The target is a glutaredoxin family protein from Actinomycetes.

Target sequence: MTTVTLIGKPGCHLCEDARAVVDAVLAEFPGVGMLERSILDDPALHERYWDEIPVVMIDDAVHTIYRVDADRLRAALAAAQA

Starting antibody Fv, numbered sequentially along each chain: VH: QVQLQESGPGLVAPSQSLSITCTVSGFSLTEQDVNWVRQPPGKGLEWLGMISALGLTAYNSALKSRLSISKDNSKSQVFLKMNSLHTDDTARYYCARQDDGAVAYWGQGTTVTVSS VL: DIVLTQSPASLSASVGETVTITCRASGNVLGKLAWYQQKQGKSPQLLVYYAERLKDGVPSRFSGSGSGTQYSLKINSLQPDDFGSYYCQHSRNKKSTFGGGTKLEIK

The two are predicted to dock like this:
């Protein structure tokens, strides 16, 4: 099952923007899972991504950082499920 | 109310070390990043370094060999240490909280003069 | 380290005018660029972050734009309270740098 992971933290305004875009796109892909992670709860994520949030991953690969383009995410998910 | 307040020595001799304490309130150091910035008299802002919520540090490359940033989460304090002072290190020193990749909350700053 | 070059270094303008201050980065900062206002004797105040997002409470006559290595701060219809110094700042790759500043004075 394809999974989208959003890595961020509480109080991050760009993370909220990214979540809104991800949620809207995932409504079109009911077979795709969604996970959220905070860099405050995971030292490895913090060390890796502290200055790059929000990070959107598709499975184990980084899709984008900072901003999410809905068309790019939609295309990547369609390709992952093909 | 988010507040940051710097406390430093005021006057320091060249070749000695500078220690400044930033005391914060209204937020937890376990959740927010803190930056150090200085401003020489009549000049612009210079980023010195930062310490992240979980304790990772980064420094201005030109100053890295002389700088150390640490914190005590339980005391709500962040510490800046700078060794081998020069008169060019005379400046107003700020601590500031970083939100969303930018420095949103600033202390009032403390002036440090390096003079014989 | 990425160097930020602000221009102009100083600028005189009248109340009611529109001004633009630019910030050029020596490398791509991916929009992770902020703008600050500093009044004489005061701490800097954040105006814009992520290139274009206004901090809450900042008047809408301020706007930021740009991408890659080229960024601008525009101030429409200058007010007396807008005179002071302005700095850009990037925070990419765990480090930060400020631009050299722009001093905005009343004409």
């Amino acid at each position: 099952m394809t999974t989208v992971t959003l890595i961020g933290k509480p109080g991050c305004h760009l993370c909220e923007d990214a979540r809104a875009v991800v949620d809207a796109v995932l409504a079109e892909f009911p077979g795709v899972g969604m996970l959220e992670r905070s860099i405050l709860d995971d030292p490895a994520l913090h060390e890796r991504y502290w200055d790059e949030i929000p990070v959107v991953m598709i499975d184990d690969a980084v899709h984008t950082i900072y901003r999410v383009d809905a068309d790019r995410l939609r295309a990547a998910l369609a390709a992952a499920q093909a | 109310q988010v507040q940051l307040q710097e406390s430093g020595p005021g006057l320091v001799a060249p070749s000695q070390s500078l220690s400044i304490t930033c005391t914060v309130s209204g937020f937890s150091l376990t959740e927010q990043d803190v930056n150090w910035v200085r401003q020489p008299p009549g000049k612009g802002l210079e980023w010195l370094g930062m310490i992240s919520a979980l304790g990772l540090t980064a420094y201005n490359s030109a100053l890295k060999s002389r700088l150390s940033i640490s914190k005590d989460n339980s005391k709500s304090q962040v510490f800046l240490k700078m060794n081998s002072l020069h008169t060019d290190d005379t400046a107003r020193y700020y601590c500031a909280r970083q939100d969303d990749g930018a420095v949103a909350y600033w202390g009032q700053g403390t002036t440090v003069t390096v003079s014989s | 380290d990425i160097v930020l070059t602000q221009s102009p270094a100083s600028l005189s303008a009248s109340v009611g005018e529109t001004v633009t201050i630019t910030c050029r980065a020596s490398g791509n900062v991916l929009g992770k660029l902020a703008w600050y206002q500093q009044k004489q004797g005061k701490s800097p105040q954040l105006l814009v972050y992520y290139a274009e997002r206004l901090k809450d409470g900042v008047p809408s006559r301020f706007s930021g734009s740009g991408s890659g290595t080229q960024y601008s701060l525009k101030i429409n219809s200058l007010q007396p309270d807008d005179f002071g110094s302005y700095y850009c700042q990037h925070s990419r790759n765990k480090k930060s740098t400020f631009g050299g500043g722009t001093k905005l004075e009343i004409k």

All structures and effects on binding described here are computed, and none has been tested experimentally.

## Design 1: heavy-chain S52T

Heavy-chain S52, in CDR-H2, hydrogen-bonds to target H46 and lies against target W50. In the computational screen, S52T is predicted to strengthen binding, and this design becomes the parent for further substitution.

Threonine keeps both interactions. Elsewhere, heavy-chain D100 gains a hydrogen bond to the backbone of target L14, and heavy-chain L56 loses contact with target W50. The added methyl group may hold the hydroxyl in a useful orientation, although the local contacts do not establish this.

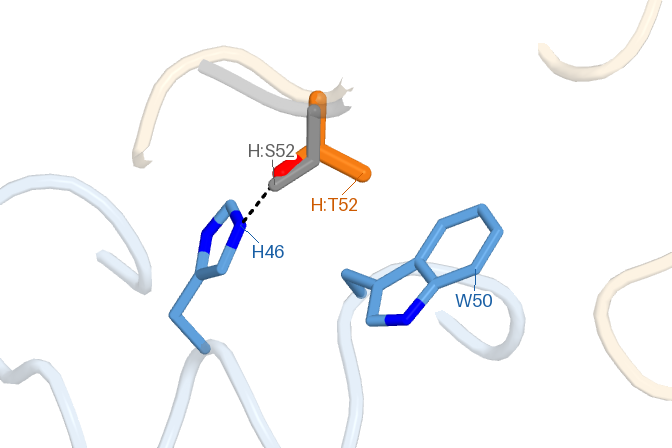
Heavy-chain S52T beside target H46 and W50, with the old side chain in gray, the new one in orange and target residues in blue. Here and below, any dashes link polar atoms that lie close in one sampled model; the text goes by what most predictions agree on, which may be fewer bonds.

## Design 2: heavy-chain E31S and V103L, light-chain K94R

Heavy-chain E31 (CDR-H1) touches target L40 and hydrogen-bonds through its backbone to target K9, while heavy-chain V103 (CDR-H3) has no persistent target contact. Light-chain K94 (CDR-L3) rests on target W50 and D51, forming a salt bridge and a backbone hydrogen bond with D51. Together, E31S, V103L and K94R yield a binder expected to grip the target more firmly than the parent, and all three are carried forward.

R94 keeps the lysine's interactions and adds hydrogen bonds to the backbone of target E47 and R48, at the end of a helix. S31 retains the K9 bond but leaves L40, and L103 makes no lasting contact. Heavy-chain T52 now packs against target H46, and light-chain Y50 loses a backbone hydrogen bond to target R67. Arginine's broad, donor-rich guanidinium group is a plausible source of the gain, but the substitutions cannot be credited separately.

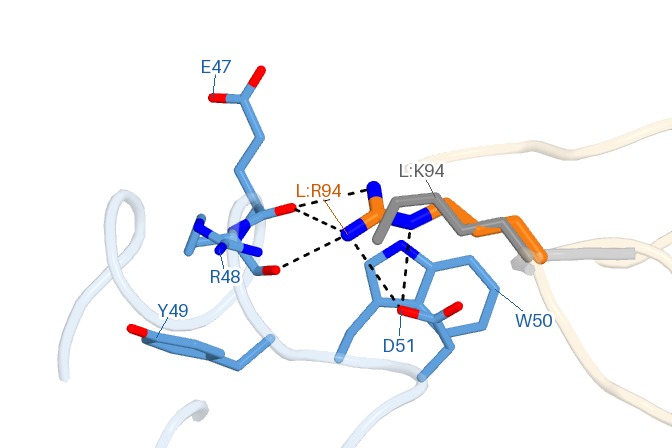
Light-chain K94R with target E47, R48, Y49, W50 and D51.

## Design 3: light-chain R92S

Light-chain R92, in CDR-L3, only grazes target Y66. In the model, R92S renders the binder no more or less sticky toward the target, and the parent is kept.

Serine has no persistent target contact, while light-chain Y49 picks up contact with target L14. The arginine probably contributes little in this parent.

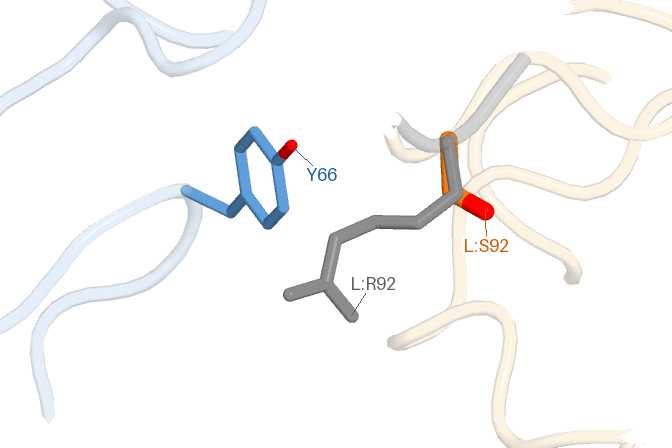
Light-chain R92S near target Y66.

## Design 4: light-chain E52D

Light-chain E52, in CDR-L2, forms a salt bridge with target R67. With E52D, the predicted binder is likely on par with the parent, which stays in place.

Aspartate preserves the salt bridge despite being shorter by a methylene group. The long, flexible target arginine can presumably reach either carboxylate.

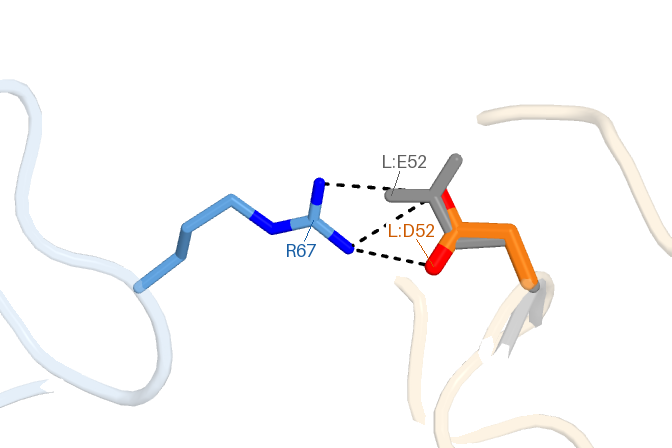
Light-chain E52D with target R67.

## Design 5: light-chain R94L

Light-chain R94 engages the backbone of target E47 and R48, lies against W50 and D51, and pairs with the charge of D51. R94L is predicted to weaken binding greatly and is not retained.

Leucine still packs against W50 and D51 and keeps the backbone hydrogen bond to D51, but the salt bridge and the bonds to E47 and R48 disappear. Heavy-chain S31 also loses its bond to target K9, while heavy-chain L56 regains target W50. Nonpolar packing apparently cannot replace a cationic hydrogen-bond donor at this acidic site.

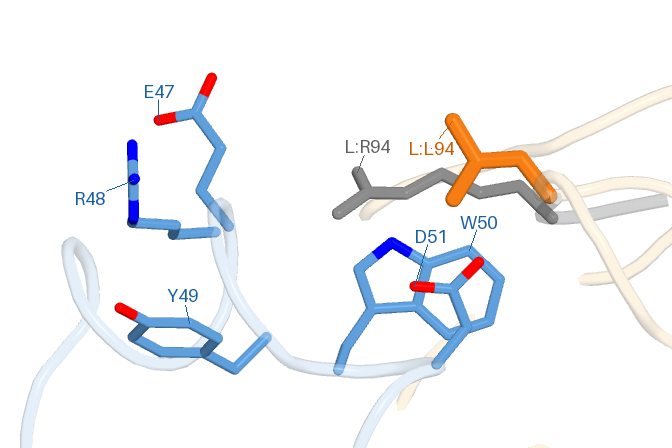
Light-chain R94L with target E47, R48, Y49, W50 and D51.

## Design 6: light-chain Y50P

Light-chain Y50, in CDR-L2, lies across target L14, Y66 and R67. Y50P yields a binder modeled to hold the target less firmly than the parent, and it is set aside.

Proline touches L14 and makes a backbone hydrogen bond to R67, but no longer packs against Y66 or R67. Light-chain E52 loses its salt bridge, heavy-chain D100 its packing on target L14, and heavy-chain S31 its bond to target K9. New contacts of heavy-chain L56 with target W50 and light-chain R92 with target Y66 evidently do not compensate. Proline's small ring probably cannot cover the surface that tyrosine spans.

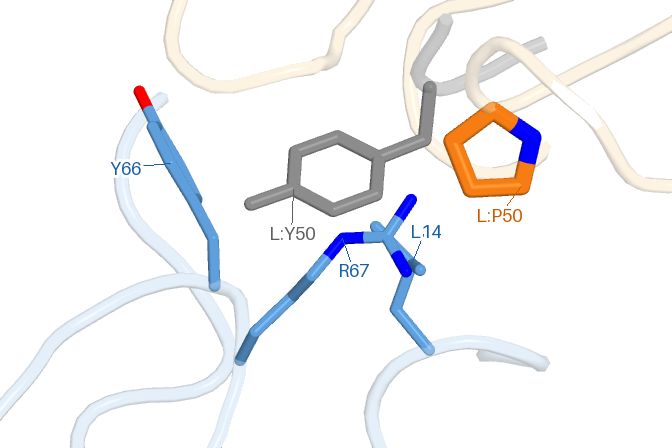
Light-chain Y50P with target L14, Y66 and R67.

## Design 7: light-chain K32F

Light-chain K32, in CDR-L1, rests against target Y66. K32F leaves the binder about as sticky as the parent in the calculations, and it is not adopted.

Phenylalanine contacts both Y66 and L14 of the target, and light-chain R92 now packs against and hydrogen-bonds to Y66. The lysine's charge seems dispensable, but the contacts do not explain why the extra interactions bring no gain.

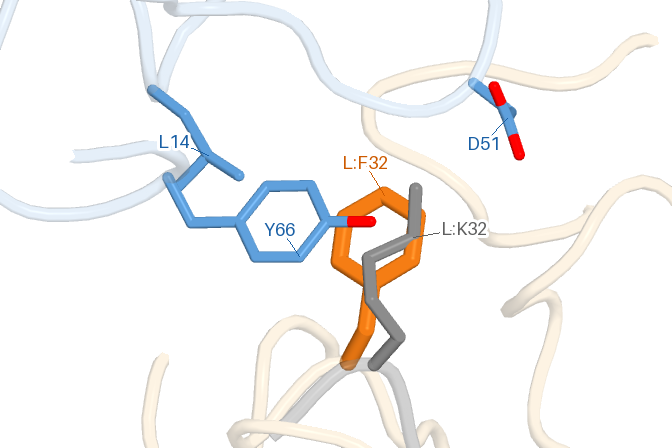
Light-chain K32F with target L14, D51 and Y66.

## Design 8: heavy-chain D100G

Heavy-chain D100, in CDR-H3, packs against target H13 and L14, hydrogen-bonding to the backbone of both and to the H13 side chain. D100G is predicted to give a far poorer binder, so the parent is unchanged.

Glycine makes no lasting target contact. H13 and L14 lie at the start of a helix, where exposed backbone NH groups suit a carboxylate. Removing this cap likely accounts for the large loss, and added loop flexibility may contribute.

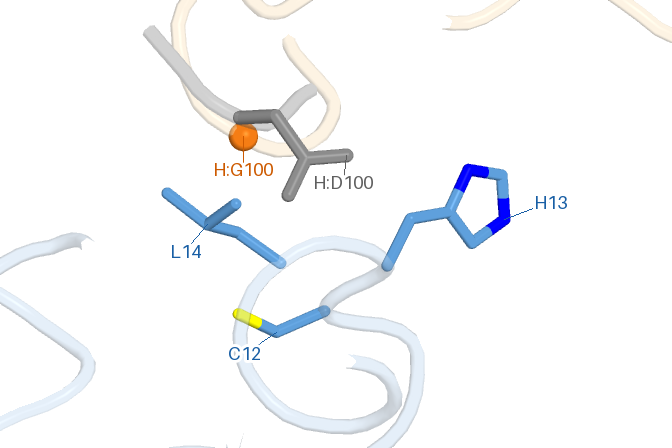
Heavy-chain D100G with target C12, H13 and L14.

## Design 9: heavy-chain A53L

Heavy-chain A53, in CDR-H2, makes only marginal contact with target L40 and H46. The screen predicts that A53L weakens binding sharply, and alanine is kept.

Leucine packs against both residues, but neighboring heavy-chain L54 loses its contact with L40. The larger side chain may crowd the loop out of its preferred fit, although this exchange of contacts does not fully explain so large an effect.

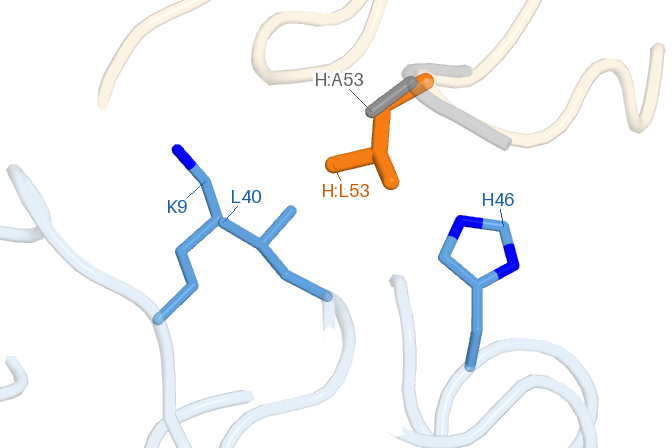
Heavy-chain A53L with target K9, L40 and H46.

## Design 10: light-chain Y50K

The aromatic ring of light-chain Y50 contacts target L14, Y66 and R67. Y50K yields a binder expected to grip less firmly than the parent and is not carried forward.

Lysine reaches the same residues and adds a backbone hydrogen bond to R67, but places a positive charge near that arginine. Light-chain L30 loses contact with target Y66, while light-chain Y49 gains target L14. Charge repulsion is a likely cost. Since the uncharged proline also fares worse, the broad aromatic surface probably matters as well.

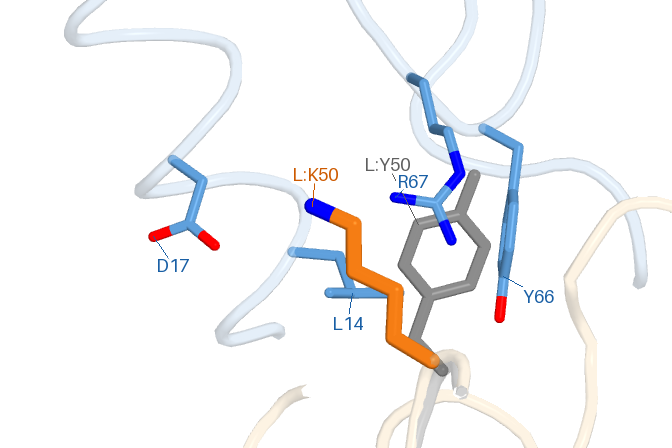
Light-chain Y50K with target L14, D17, Y66 and R67.

## Design 11: light-chain R94H

In the parent, light-chain R94 links the charge of target D51 with the backbone of E47 and R48, while resting on W50. As modeled, R94H makes the binder less sticky, and arginine stays.

Histidine keeps the packing and the backbone bond to D51, and it hydrogen-bonds to W50 and D51. Being shorter and mostly neutral, it provides neither the salt bridge nor the bonds to E47 and R48. Its polar contacts may explain why the penalty is smaller than with leucine.

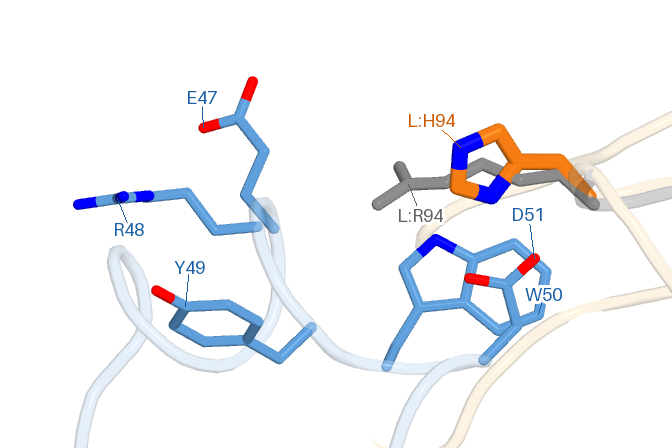
Light-chain R94H with target E47, R48, Y49, W50 and D51.

## Design 12: heavy-chain D100N

The carboxylate of heavy-chain D100 caps the target helix at H13 and L14. D100N likely gives a poorer binder according to the prediction, and the parent is retained.

Asparagine keeps the packing on H13 and the bond to its backbone, but loses the H13 side-chain bond and all contact with L14. Light-chain Y49 gains a hydrogen bond to target H13, and heavy-chain S31 loses its bond to target K9. A neutral amide, with one acceptor oxygen replaced by a donor, appears to be only a partial cap, consistent with a milder loss than for glycine.

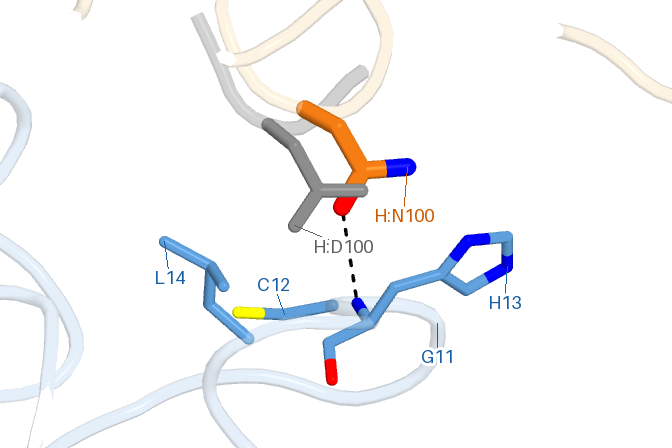
Heavy-chain D100N with target G11, C12, H13 and L14.

## Design 13: light-chain K32M

Light-chain K32 packs against target Y66 without forming a salt bridge. In the computational screen, K32M is predicted to strengthen binding, and this design becomes the parent.

Methionine keeps the Y66 contact, and light-chain R92 gains packing and a hydrogen bond with the same tyrosine. The R92 interactions also appear with phenylalanine, so they alone do not explain the improvement. Methionine may avoid the cost of partly burying a charge while fitting more easily than a rigid ring.

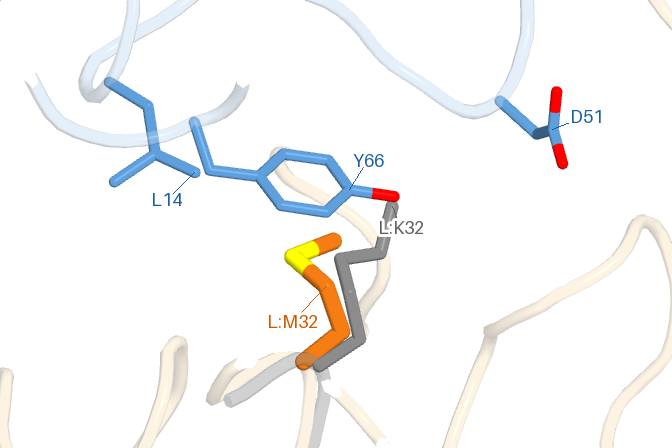
Light-chain K32M with target L14, D51 and Y66.

## Design 14: heavy-chain D33G, L56M and D100E

On the heavy chain, D33 (CDR-H1) brushes target W50, L56 (CDR-H2) lies against target H46 and E47, and D100 bonds to target H13 and L14. Combining D33G, L56M and D100E yields a binder computed to hold the target less firmly, and none of them is kept.

G33 has no persistent contact, M56 extends its packing to target W50, and E100 preserves the aspartate's hydrogen bonds while also touching target C12. Heavy-chain Q32 gains a hydrogen bond to target K9. These contacts do not account for the decline, which cannot be assigned to any one substitution.

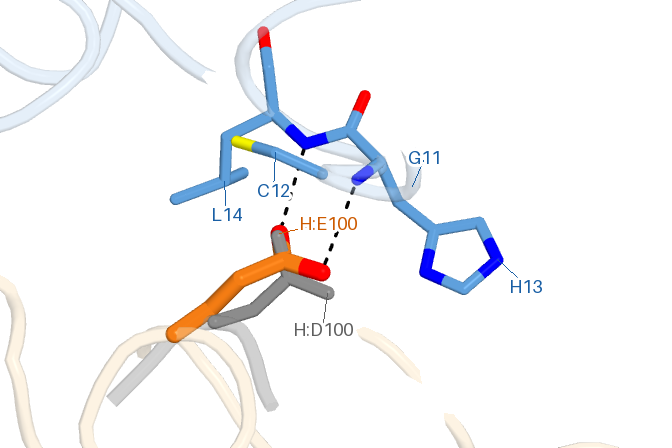
Heavy-chain D100E with target G11, C12, H13 and L14.

## Design 15: heavy-chain T52Q

Heavy-chain T52 hydrogen-bonds to target H46 and packs against H46 and W50. T52Q renders the modeled binder less sticky than the parent and is not adopted.

Glutamine retains the packing but loses the hydrogen bond. Heavy-chain L54 also loses contact with target L40, and heavy-chain L56 with target H46. The longer side chain probably overshoots a position that serine and threonine both fit, disturbing its neighbors in CDR-H2.

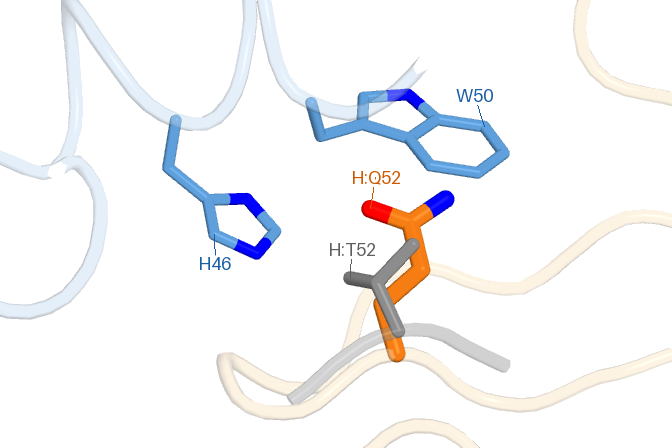
Heavy-chain T52Q with target H46 and W50.

## Final design and target preferences

The best design is design 13, which carries heavy-chain E31S, S52T and V103L and light-chain K32M and K94R. It is predicted to bind far more strongly than the starting Fv, with a confidently modeled interface.

Final sequence: VH: QVQLQESGPGLVAPSQSLSITCTVSGFSLTSQDVNWVRQPPGKGLEWLGMITALGLTAYNSALKSRLSISKDNSKSQVFLKMNSLHTDDTARYYCARQDDGALAYWGQGTTVTVSS VL: DIVLTQSPASLSASVGETVTITCRASGNVLGMLAWYQQKQGKSPQLLVYYAERLKDGVPSRFSGSGSGTQYSLKINSLQPDDFGSYYCQHSRNRKSTFGGGTKLEIK

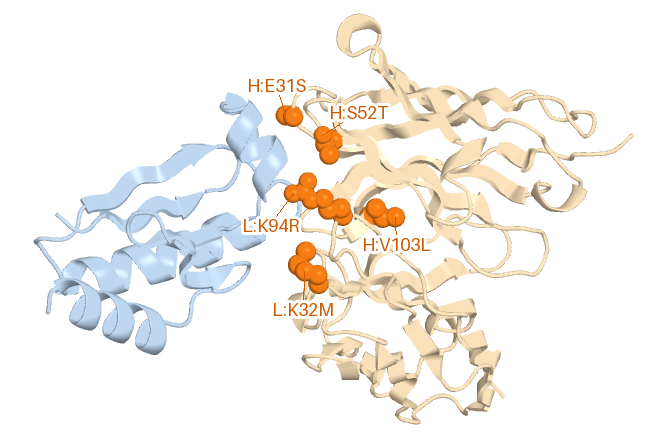
The final complex, with the target in pale blue, the binder in pale orange and side chains that differ from the start as orange spheres.

The predictions favor two charged anchors. Aspartate at heavy-chain 100 caps the target helix at H13 and L14, and arginine at light-chain 94 pairs with target D51 while bonding to the backbone of E47 and R48. Every neutral replacement tried at either position weakens predicted binding, most severely when side-chain hydrogen bonding is removed altogether.

Around target L40, H46 and W50, the models favor a compact CDR-H2, with threonine at heavy-chain 52 and a small residue at 53. Heavy-chain M50, L54 and L56 supply the surrounding nonpolar packing. Around target L14, Y66 and R67, they favor tyrosine at light-chain 50 and the flexible, uncharged methionine at light-chain 32, with light-chain L30 and R92 also contacting Y66. Light-chain R53 forms a salt bridge with target D17, although its contribution is untested. Light-chain 52 accepts either acidic residue, and light-chain 92 tolerates serine in the lysine-32 background.

The changes to avoid, on these predictions, are neutralizing either anchor, placing long or bulky side chains at heavy-chain 52 or 53, and replacing light-chain Y50 with proline or with a positive charge beside target R67. Additional contacts do not by themselves improve predicted binding to this target.